The surface that this nanobody covers on its target, an XRE family transcriptional regulator from Burkholderiales, is a patch of helices and adjoining loops, where leucine and alanine side chains lie among polar and charged ones. All structures and outcomes described here are computed predictions, and none comes from an experiment.

Target sequence: MESNVFISNMTELGDLVRASRLAQRLTRDDVATATGLSPKFITHIEAGKPTAQIGKVLHLLSELGITLRAEVSVDIPADVSTKASHRRRSTHGR

Starting nanobody: QVQLQESGGGLVQAGGSLRLSCAASGNTFSIYIMGWYRQAPGKEREFVAAIFRSGGTAYADSVKGRFTISRDNAKNTVYLQMNSLKPEDTAVYYCASKQNSYWGQGTQVTVSS

The two are predicted to dock like this:
């Protein structure tokens, strides 16, 4: 069953990561081996470390099947969203 | 709403090989990690191997070097290649997705010495 979980800080995110891993009966070493992240990094995220490289956090979430959705209070017009996406794809050397 | 069906079990002599298949159907977009688990009589179900959507794999220590998990995305099928089988590998093998949410019916593997 899929569910939406409100996350406002790294402690809540870490709890979700740990819960997802345990529900799948995976050890931290299992996740580390499969993702290329260190067991220490995974331990720190699950403990709610407030300072972590966001790229690695997003990678971990993706591998565990955790999808993030943003609740955005400002209205973002569709043309602005499109312009932001085209700029990233068409003009910036990534 | 995912259905999983294991196949490929059977009787094999020690040292032999088997390849198990797990075909997934239904809403396969929700499948991020596929796993193989096994349960011998009188024992708890134990982890065997997992394959992540990215292709990363993890194995129980007891099967490392002998078992290989793989996937065929076109067929929505996950495989477990089991080589150098031992009597201790005798169990019902289950495939699973989203731990405790989607499980197959199991396929019996019996390894005789």
């Amino acid at each position: 069953m899929e569910s939406n979980v409100f996350i406002s800080n790294m402690t809540e995110l870490g709890d979700l990561v740990r819960a997802s891993r345990l529900a799948q009966r995976l050890t931290r070493d299992d996740v580390a081996t499969a993702t290329g992240l260190s067991p220490k990094f995974i331990t720190h995220i699950e403990a709610g470390k407030p300072t972590a490289q966001i790229g690695k956090v997003l990678h971990l979430l993706s591998e565990l099947g955790i999808t993030l959705r943003a609740e955005v209070s400002v209205d973002i017009p569709a043309d602005v969203s499109t312009k932001a996406s085209h700029r990233r794809r068409s003009t910036h050397g990534r | 709403q995912v259905q999983l069906q294991e196949s490929g079990g059977g009787l094999v002599q020690a040292g032999g090989s088997l390849r198990l298949s797990c075909a997934a159907s239904g809403n396969t977009f929700s499948i991020y990690i596929m796993g193989w688990y096994r349960q011998a009589p009188g024992k708890e179900r134990e982890f065997v191997a997992a394959i992540f959507r990215s292709g990363g794999t993890a194995y129980a220590d007891s099967v490392k070097g002998r078992f290989t998990i793989s996937r065929d995305n076109a067929k929505n099928t996950v495989y477990l290649q089991m080589n150098s089988l031992k009597p201790e590998d005798t169990a019902v093998y289950y495939c699973a997705s989203k731990q405790n949410s989607y499980w197959g019916q199991g396929t019996q593997v019996t390894v005789s010495s």

Residues are numbered sequentially along each chain, not by an antibody scheme. The nanobody meets the target with its binding loops, CDR1, CDR2 and CDR3, and with framework residues Tyr37 and Phe47. Every mutation is in the nanobody, and each candidate is made from the best design so far.

What happens when CDR3 takes Gln99 to Tyr and Asn100 to Leu? Gln99 rests on target Gln24, while Asn100 only grazes target Ala23 and Arg25. The result is a predicted gain, and both mutations are kept. Tyr99 lies against target Ser20, Gln24 and Leu64 and hydrogen-bonds to the backbone of Leu64 and Gly65, while Leu100 covers target Ala23, Gln24 and Arg25. Together, these less polar side chains probably bury more surface.

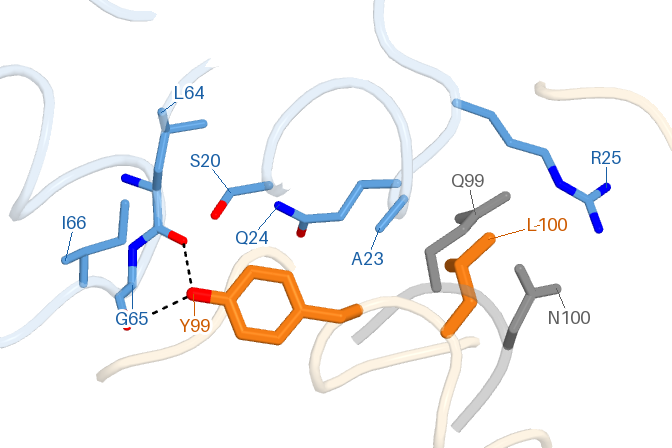
Gln99 to Tyr and Asn100 to Leu near target Ser20, Gln24, Arg25 and Leu64, with old side chains gray, new ones orange and target residues blue. These views use one predicted model apiece and draw its polar contacts as dashes; only those that persist from model to model count as bonds in the text.

How do Phe52 to Thr and Ser54 to Arg fare in CDR2? Phe52 spans target Leu26, Val31, Ala34, Thr35 and Glu63, and Ser54 hydrogen-bonds to that glutamate. The candidate ranks far worse and cannot be placed reliably on the target. Threonine is probably too small to replace the ring, although the arginine may share the blame.

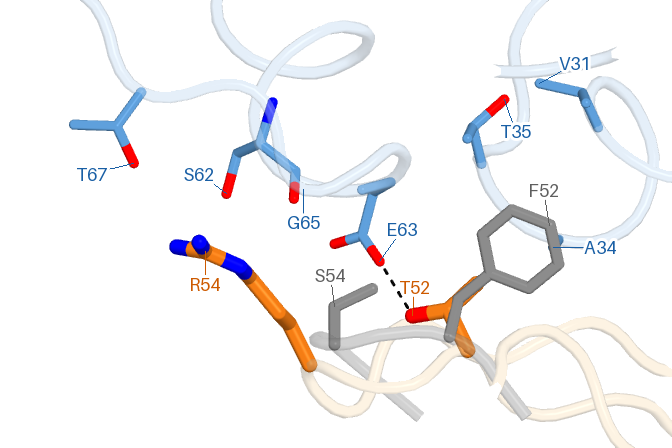
Phe52 to Thr and Ser54 to Arg near target Val31, Ala34, Thr35 and Glu63.

What about Phe29 to Ser with Ser54 to Gly? Phe29, in CDR1, has no lasting contact with the target, whereas Ser54 bonds to target Glu63 through both side chain and backbone. This candidate is predicted to bind better and becomes the best design so far. Gly54 keeps only the backbone bond and Ser29 stays off the interface, so the contacts leave the gain unexplained.

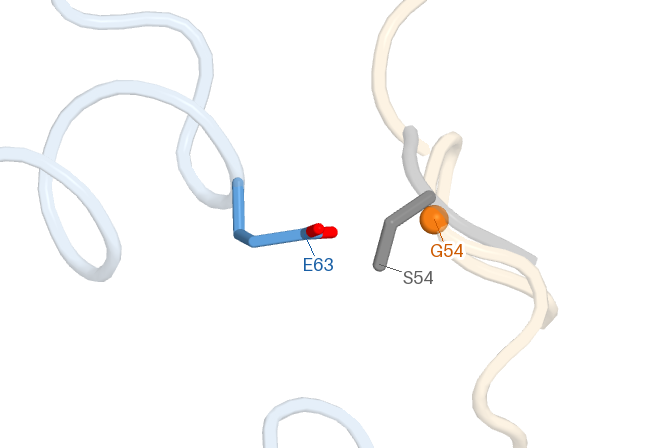
Ser54 to Gly beside target Glu63.

What follows from Ile33 to Asn and Ser101 to Arg? Ile33, in CDR1, leans on target Leu64, and Ser101, in CDR3, has no regular partner. The predicted loss is large. Asn33 merely brushes target Gln24, while Arg101 reaches target Glu2. Losing the hydrophobic contact with the leucine is the likely cost.

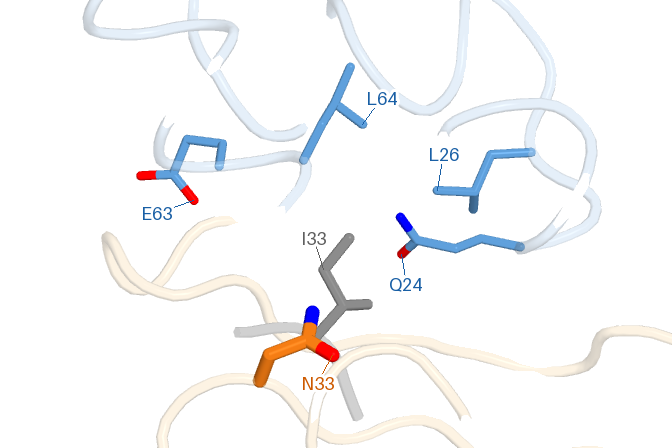
Ile33 to Asn near target Gln24, Leu26 and Leu64.

How does the design respond to Leu100 to Gln and Tyr102 to Val in CDR3? Leu100 sits over target Ala23, Gln24 and Arg25, and Tyr102 skims target Met1. It is predicted to bind far worse, and no dependable complex emerges. Polar glutamine may cover this stretch less well than leucine, but the mutations are not tested apart.

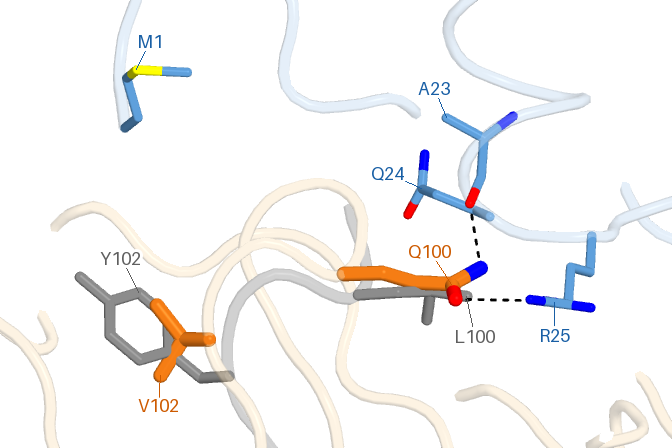
Leu100 to Gln and Tyr102 to Val near target Met1, Ala23, Gln24 and Arg25.

What is the effect of Tyr99 to Ala with Ser101 to Arg? Tyr99 contacts target Ser20 and Gln24 and bonds to the backbone of Leu64, while Ser101 is unengaged. The candidate ranks worse. Ala99 retains only target Gln24, and Arg101 lies against target Met1 and bonds to its backbone, which apparently does not make up for the missing ring.

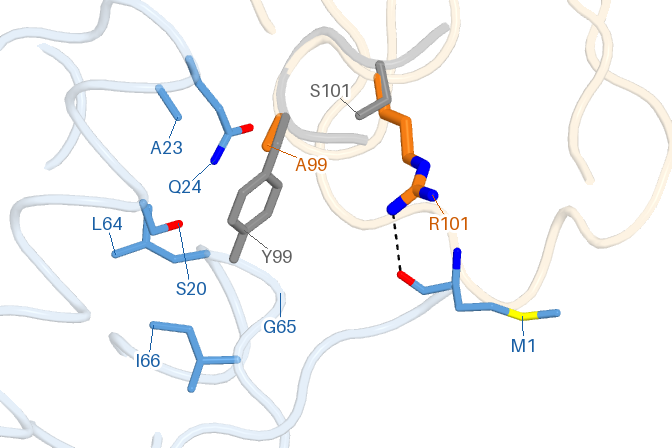
Tyr99 to Ala and Ser101 to Arg near target Met1, Ser20, Gln24 and Leu64.

And if Tyr99 to Ala comes with Tyr32 to His? Tyr32, in CDR1, rests on target Gly65, and Tyr99 links target Ser20, Gln24 and Leu64. The pair is predicted to impair binding. His32 keeps its contact and adds a hydrogen bond to the backbone of target Ser62, but Ala99 again reaches only target Gln24. The alanine common to both candidates is the likelier cause.

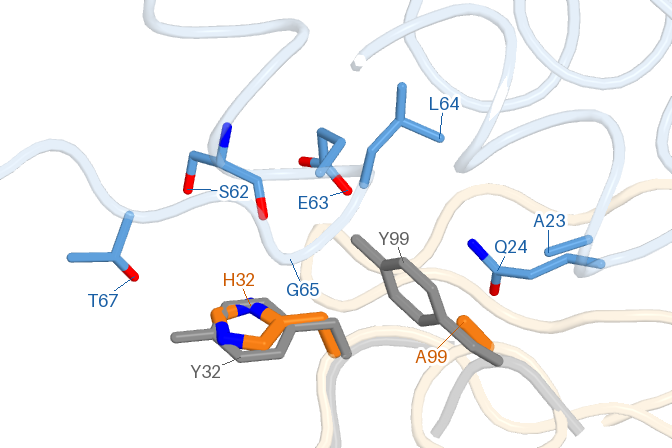
Tyr99 to Ala and Tyr32 to His near target Gln24, Ser62 and Gly65.

Where do Ile33 to Lys and Gly56 to Val lead? Ile33 touches target Leu64, and Gly56, in CDR2, just reaches target Ala34. They bring a large predicted loss and leave the binding geometry uncertain. A charge probably suits the leucine poorly, and valine may also strain a loop shaped around glycine.

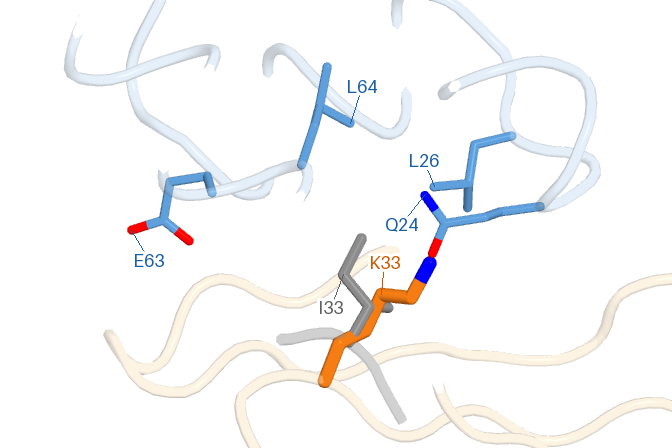
Ile33 to Lys near target Gln24, Leu26, Glu63 and Leu64.

What comes of Thr57 to Trp and Tyr99 to Phe? Thr57, in CDR2, grazes target Thr33 and Ala34, while Tyr99 meets target Ser20, Gln24 and the Leu64 backbone. This candidate is predicted to bind worse. Trp57 remains peripheral, and nanobody Phe52 loses touch with target Thr35. Phe99 lies on target Ser20, Gln24 and Gly65 but, lacking a hydroxyl, gives up the hydrogen bond. Either lost contact could contribute.

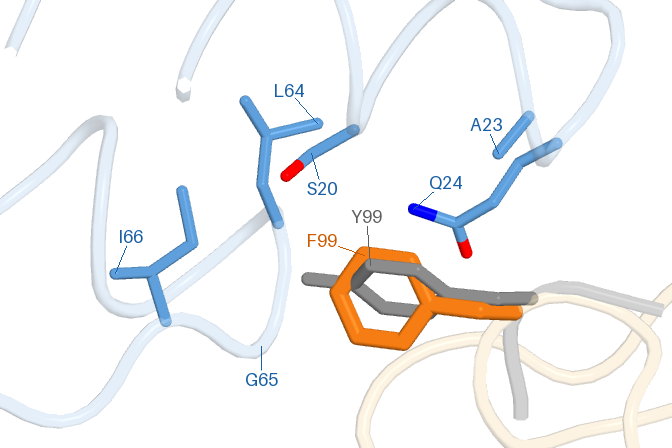
Tyr99 to Phe near target Ser20, Gln24, Leu64 and Gly65.

How do Gly54 to Ser and Tyr99 to Leu compare? The Gly54 backbone bonds to target Glu63, and Tyr99 engages target Ser20, Gln24 and Leu64. The ranking is essentially unchanged, and neither mutation is kept. Ser54 hydrogen-bonds to target Glu63, while Leu99 covers target Ser20 and Gln24 with no bond to Leu64. Bulk at position 99 may therefore matter more than that bond, unless the serine is compensating.

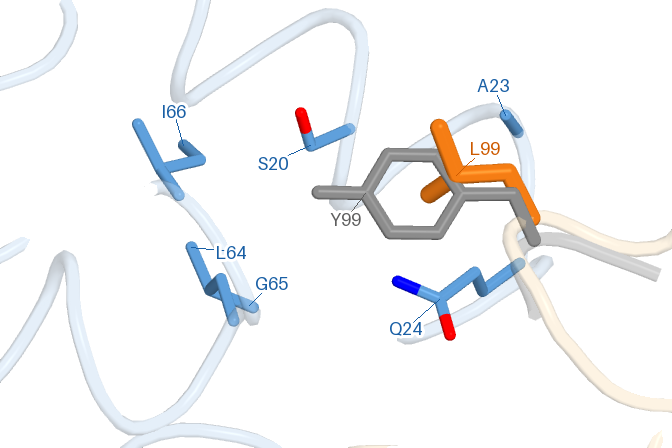
Tyr99 to Leu near target Ser20, Gln24 and Leu64.

What if CDR2 takes Arg53 to Leu and Gly56 to Tyr? Arg53 makes only glancing contact with target Glu63, as Gly56 does with target Ala34. The candidate ranks far worse, with no trustworthy placement. Such light contacts explain little, though the loop may miss a positive charge near the glutamate or lack room for a ring.

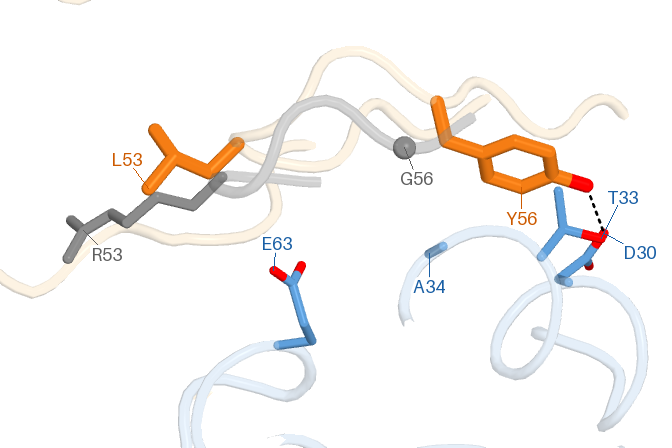
Gly56 to Tyr and Arg53 to Leu near target Asp30, Thr33, Ala34 and Glu63.

What do Phe52 to Val and Tyr102 to Ile do? Phe52 covers target Leu26, Ala34, Thr35 and Glu63, and Tyr102 brushes target Met1. They are predicted to impair binding severely, and the complex is too uncertain to read. Valine is nonpolar but small, which suggests that position 52 needs size as well, though the change at 102 may contribute.

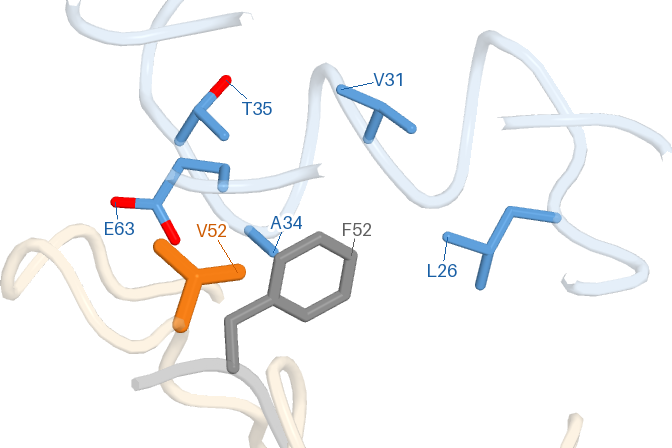
Phe52 to Val near target Leu26, Ala34, Thr35 and Glu63.

How do Ala50 to Val and Ala58 to Tyr turn out in CDR2? Ala50 lies just within reach of target Leu26, and Ala58 sits against target Asp30. A large predicted loss follows, without a reliable arrangement of the chains. Both side chains grow, so crowding is a plausible cause.

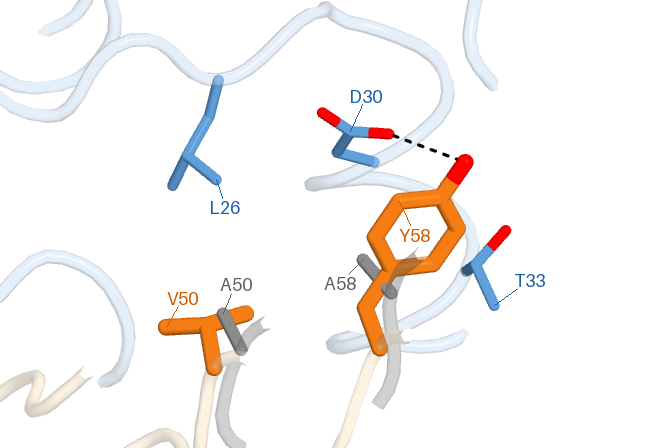
Ala58 to Tyr and Ala50 to Val near target Leu26, Asp30 and Thr33.

What about pairing Ala50 to Val with Phe52 to Thr? Ala50 skims target Leu26, which Phe52 covers along with target Ala34, Thr35 and Glu63. This candidate is predicted to bind far worse and finds no convincing position. Extra bulk at 50 apparently cannot stand in for the ring at 52, and may do harm itself.

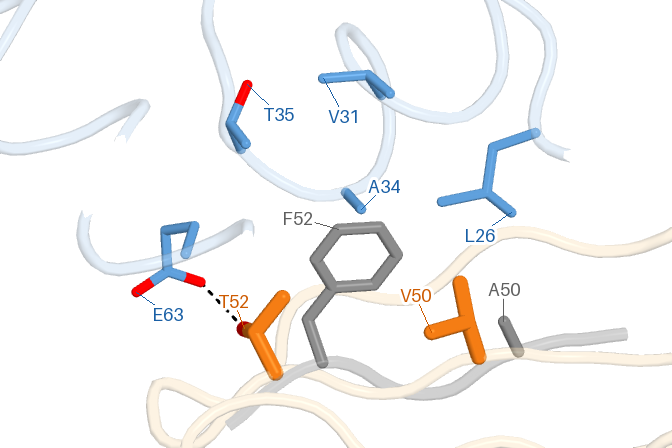
Phe52 to Thr and Ala50 to Val near target Leu26, Val31 and Ala34.

What happens with Phe52 to Asn and Gly54 to Ser? Phe52 occupies the patch around target Leu26 and Ala34, and Gly54 bonds to target Glu63. The pair ranks far worse, and its contacts cannot be assigned with confidence. Because Ser54 is tolerated in earlier candidates, the smaller, polar Asn52 is the main suspect.

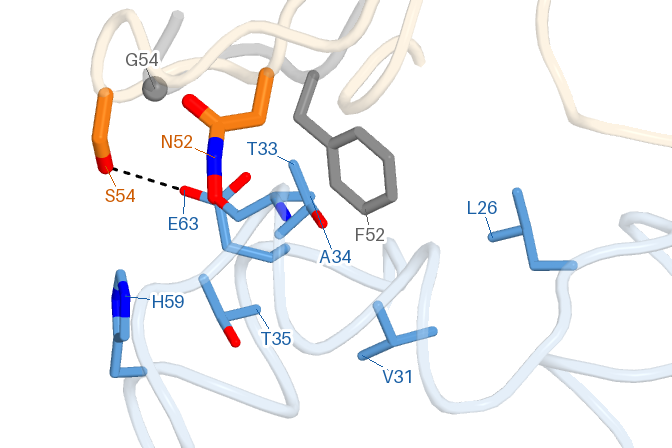
Phe52 to Asn and Gly54 to Ser near target Leu26, Ala34, Thr35 and Glu63.

How does the nanobody fare with Ile33 to Tyr and Thr57 to Tyr? Ile33 rests on target Leu64, while Thr57 lightly touches target Thr33 and Ala34. The predicted loss is large, and no clear binding mode remains. A ring may not fit the isoleucine's space, although Tyr57 could also interfere.

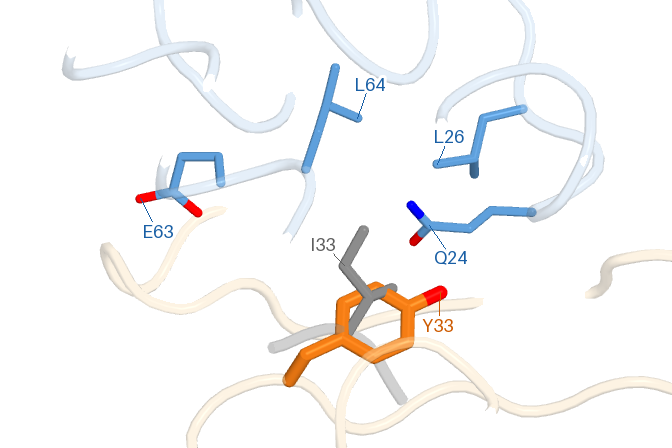
Ile33 to Tyr near target Gln24, Leu26 and Leu64.

What results from Lys98 to Asn and Ser101 to Arg? Neither original CDR3 residue contacts the target consistently. The pair is predicted to improve binding and is carried forward. Asn98 stays off the interface and Arg101 only grazes target Met1, so direct contacts do not account for the gain. Moving the positive charge along the loop might help indirectly.

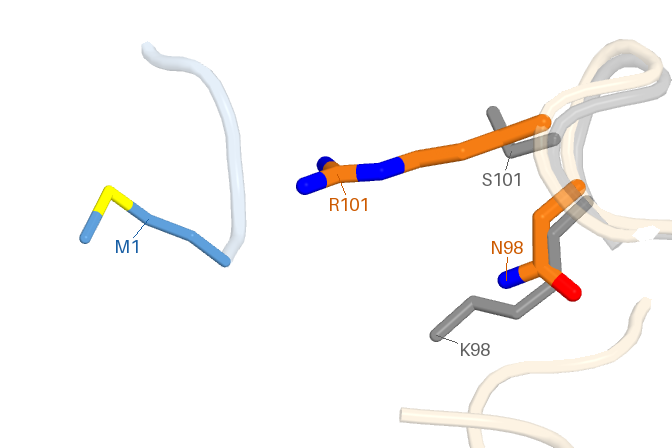
Ser101 to Arg and Lys98 to Asn, with target Met1.

Where do Thr57 to Gly and Leu100 to Val leave the design? Thr57 skirts target Thr33 and Ala34, and Leu100 lies across target Ala23, Gln24 and Arg25. It ranks far worse, and its position on the target is uncertain. The shorter valine may lack leucine's reach, while glycine may loosen CDR2.

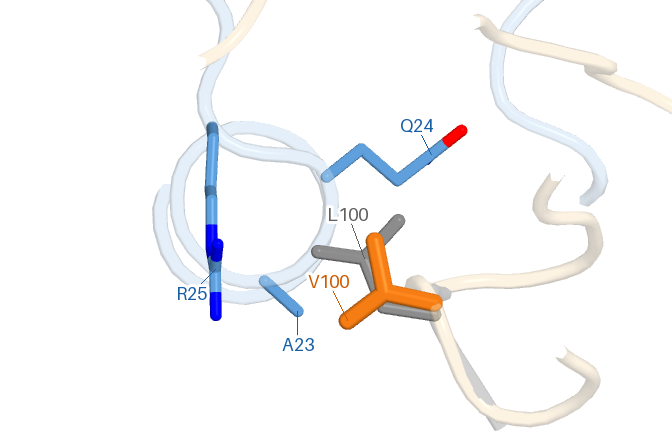
Leu100 to Val near target Ala23, Gln24 and Arg25.

The best design overall combines Phe29 to Ser, Ser54 to Gly, Lys98 to Asn, Gln99 to Tyr, Asn100 to Leu and Ser101 to Arg. It ranks far better than the starting nanobody, and its interface is predicted with moderate confidence.

Final nanobody: QVQLQESGGGLVQAGGSLRLSCAASGNTSSIYIMGWYRQAPGKEREFVAAIFRGGGTAYADSVKGRFTISRDNAKNTVYLQMNSLKPEDTAVYYCASNYLRYWGQGTQVTVSS

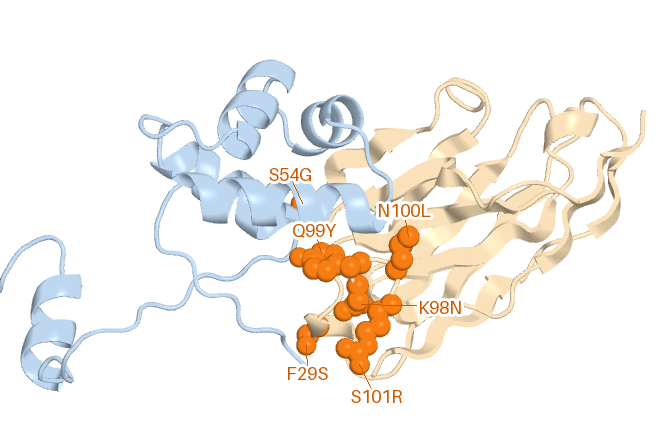
The whole final complex, with the target pale blue, the nanobody pale orange and side chains that differ from the start as orange spheres.

Against this target, the predictions favor well-fitted hydrophobic side chains supported by hydrogen bonds involving the backbone. They favor phenylalanine at nanobody position 52, over target Leu26, Ala34, Thr35 and Glu63, and isoleucine at 33, against target Gln24 and Leu64. In CDR3 they favor leucine at 100, across target Ala23 to Arg25, and a bulky residue at 99, on target Ser20 and Gln24. Tyrosine there also bonds to the target backbone at Leu64 and Gly65, though leucine ranks similarly when paired with Ser54. Glycine or serine at 54 supplies a hydrogen bond to target Glu63. Framework residues Tyr37, Arg45 and Phe47 hold target Gln24 to Leu26, but no alternatives to them are tested.

The predictions disfavor smaller residues at nanobody position 52, polar, charged or aromatic ones at 33, alanine at 99, glutamine or valine at 100, and added bulk at 50 and 56 to 58. Because every candidate changes two residues, these preferences are inferences, and the best supported is to keep Phe52.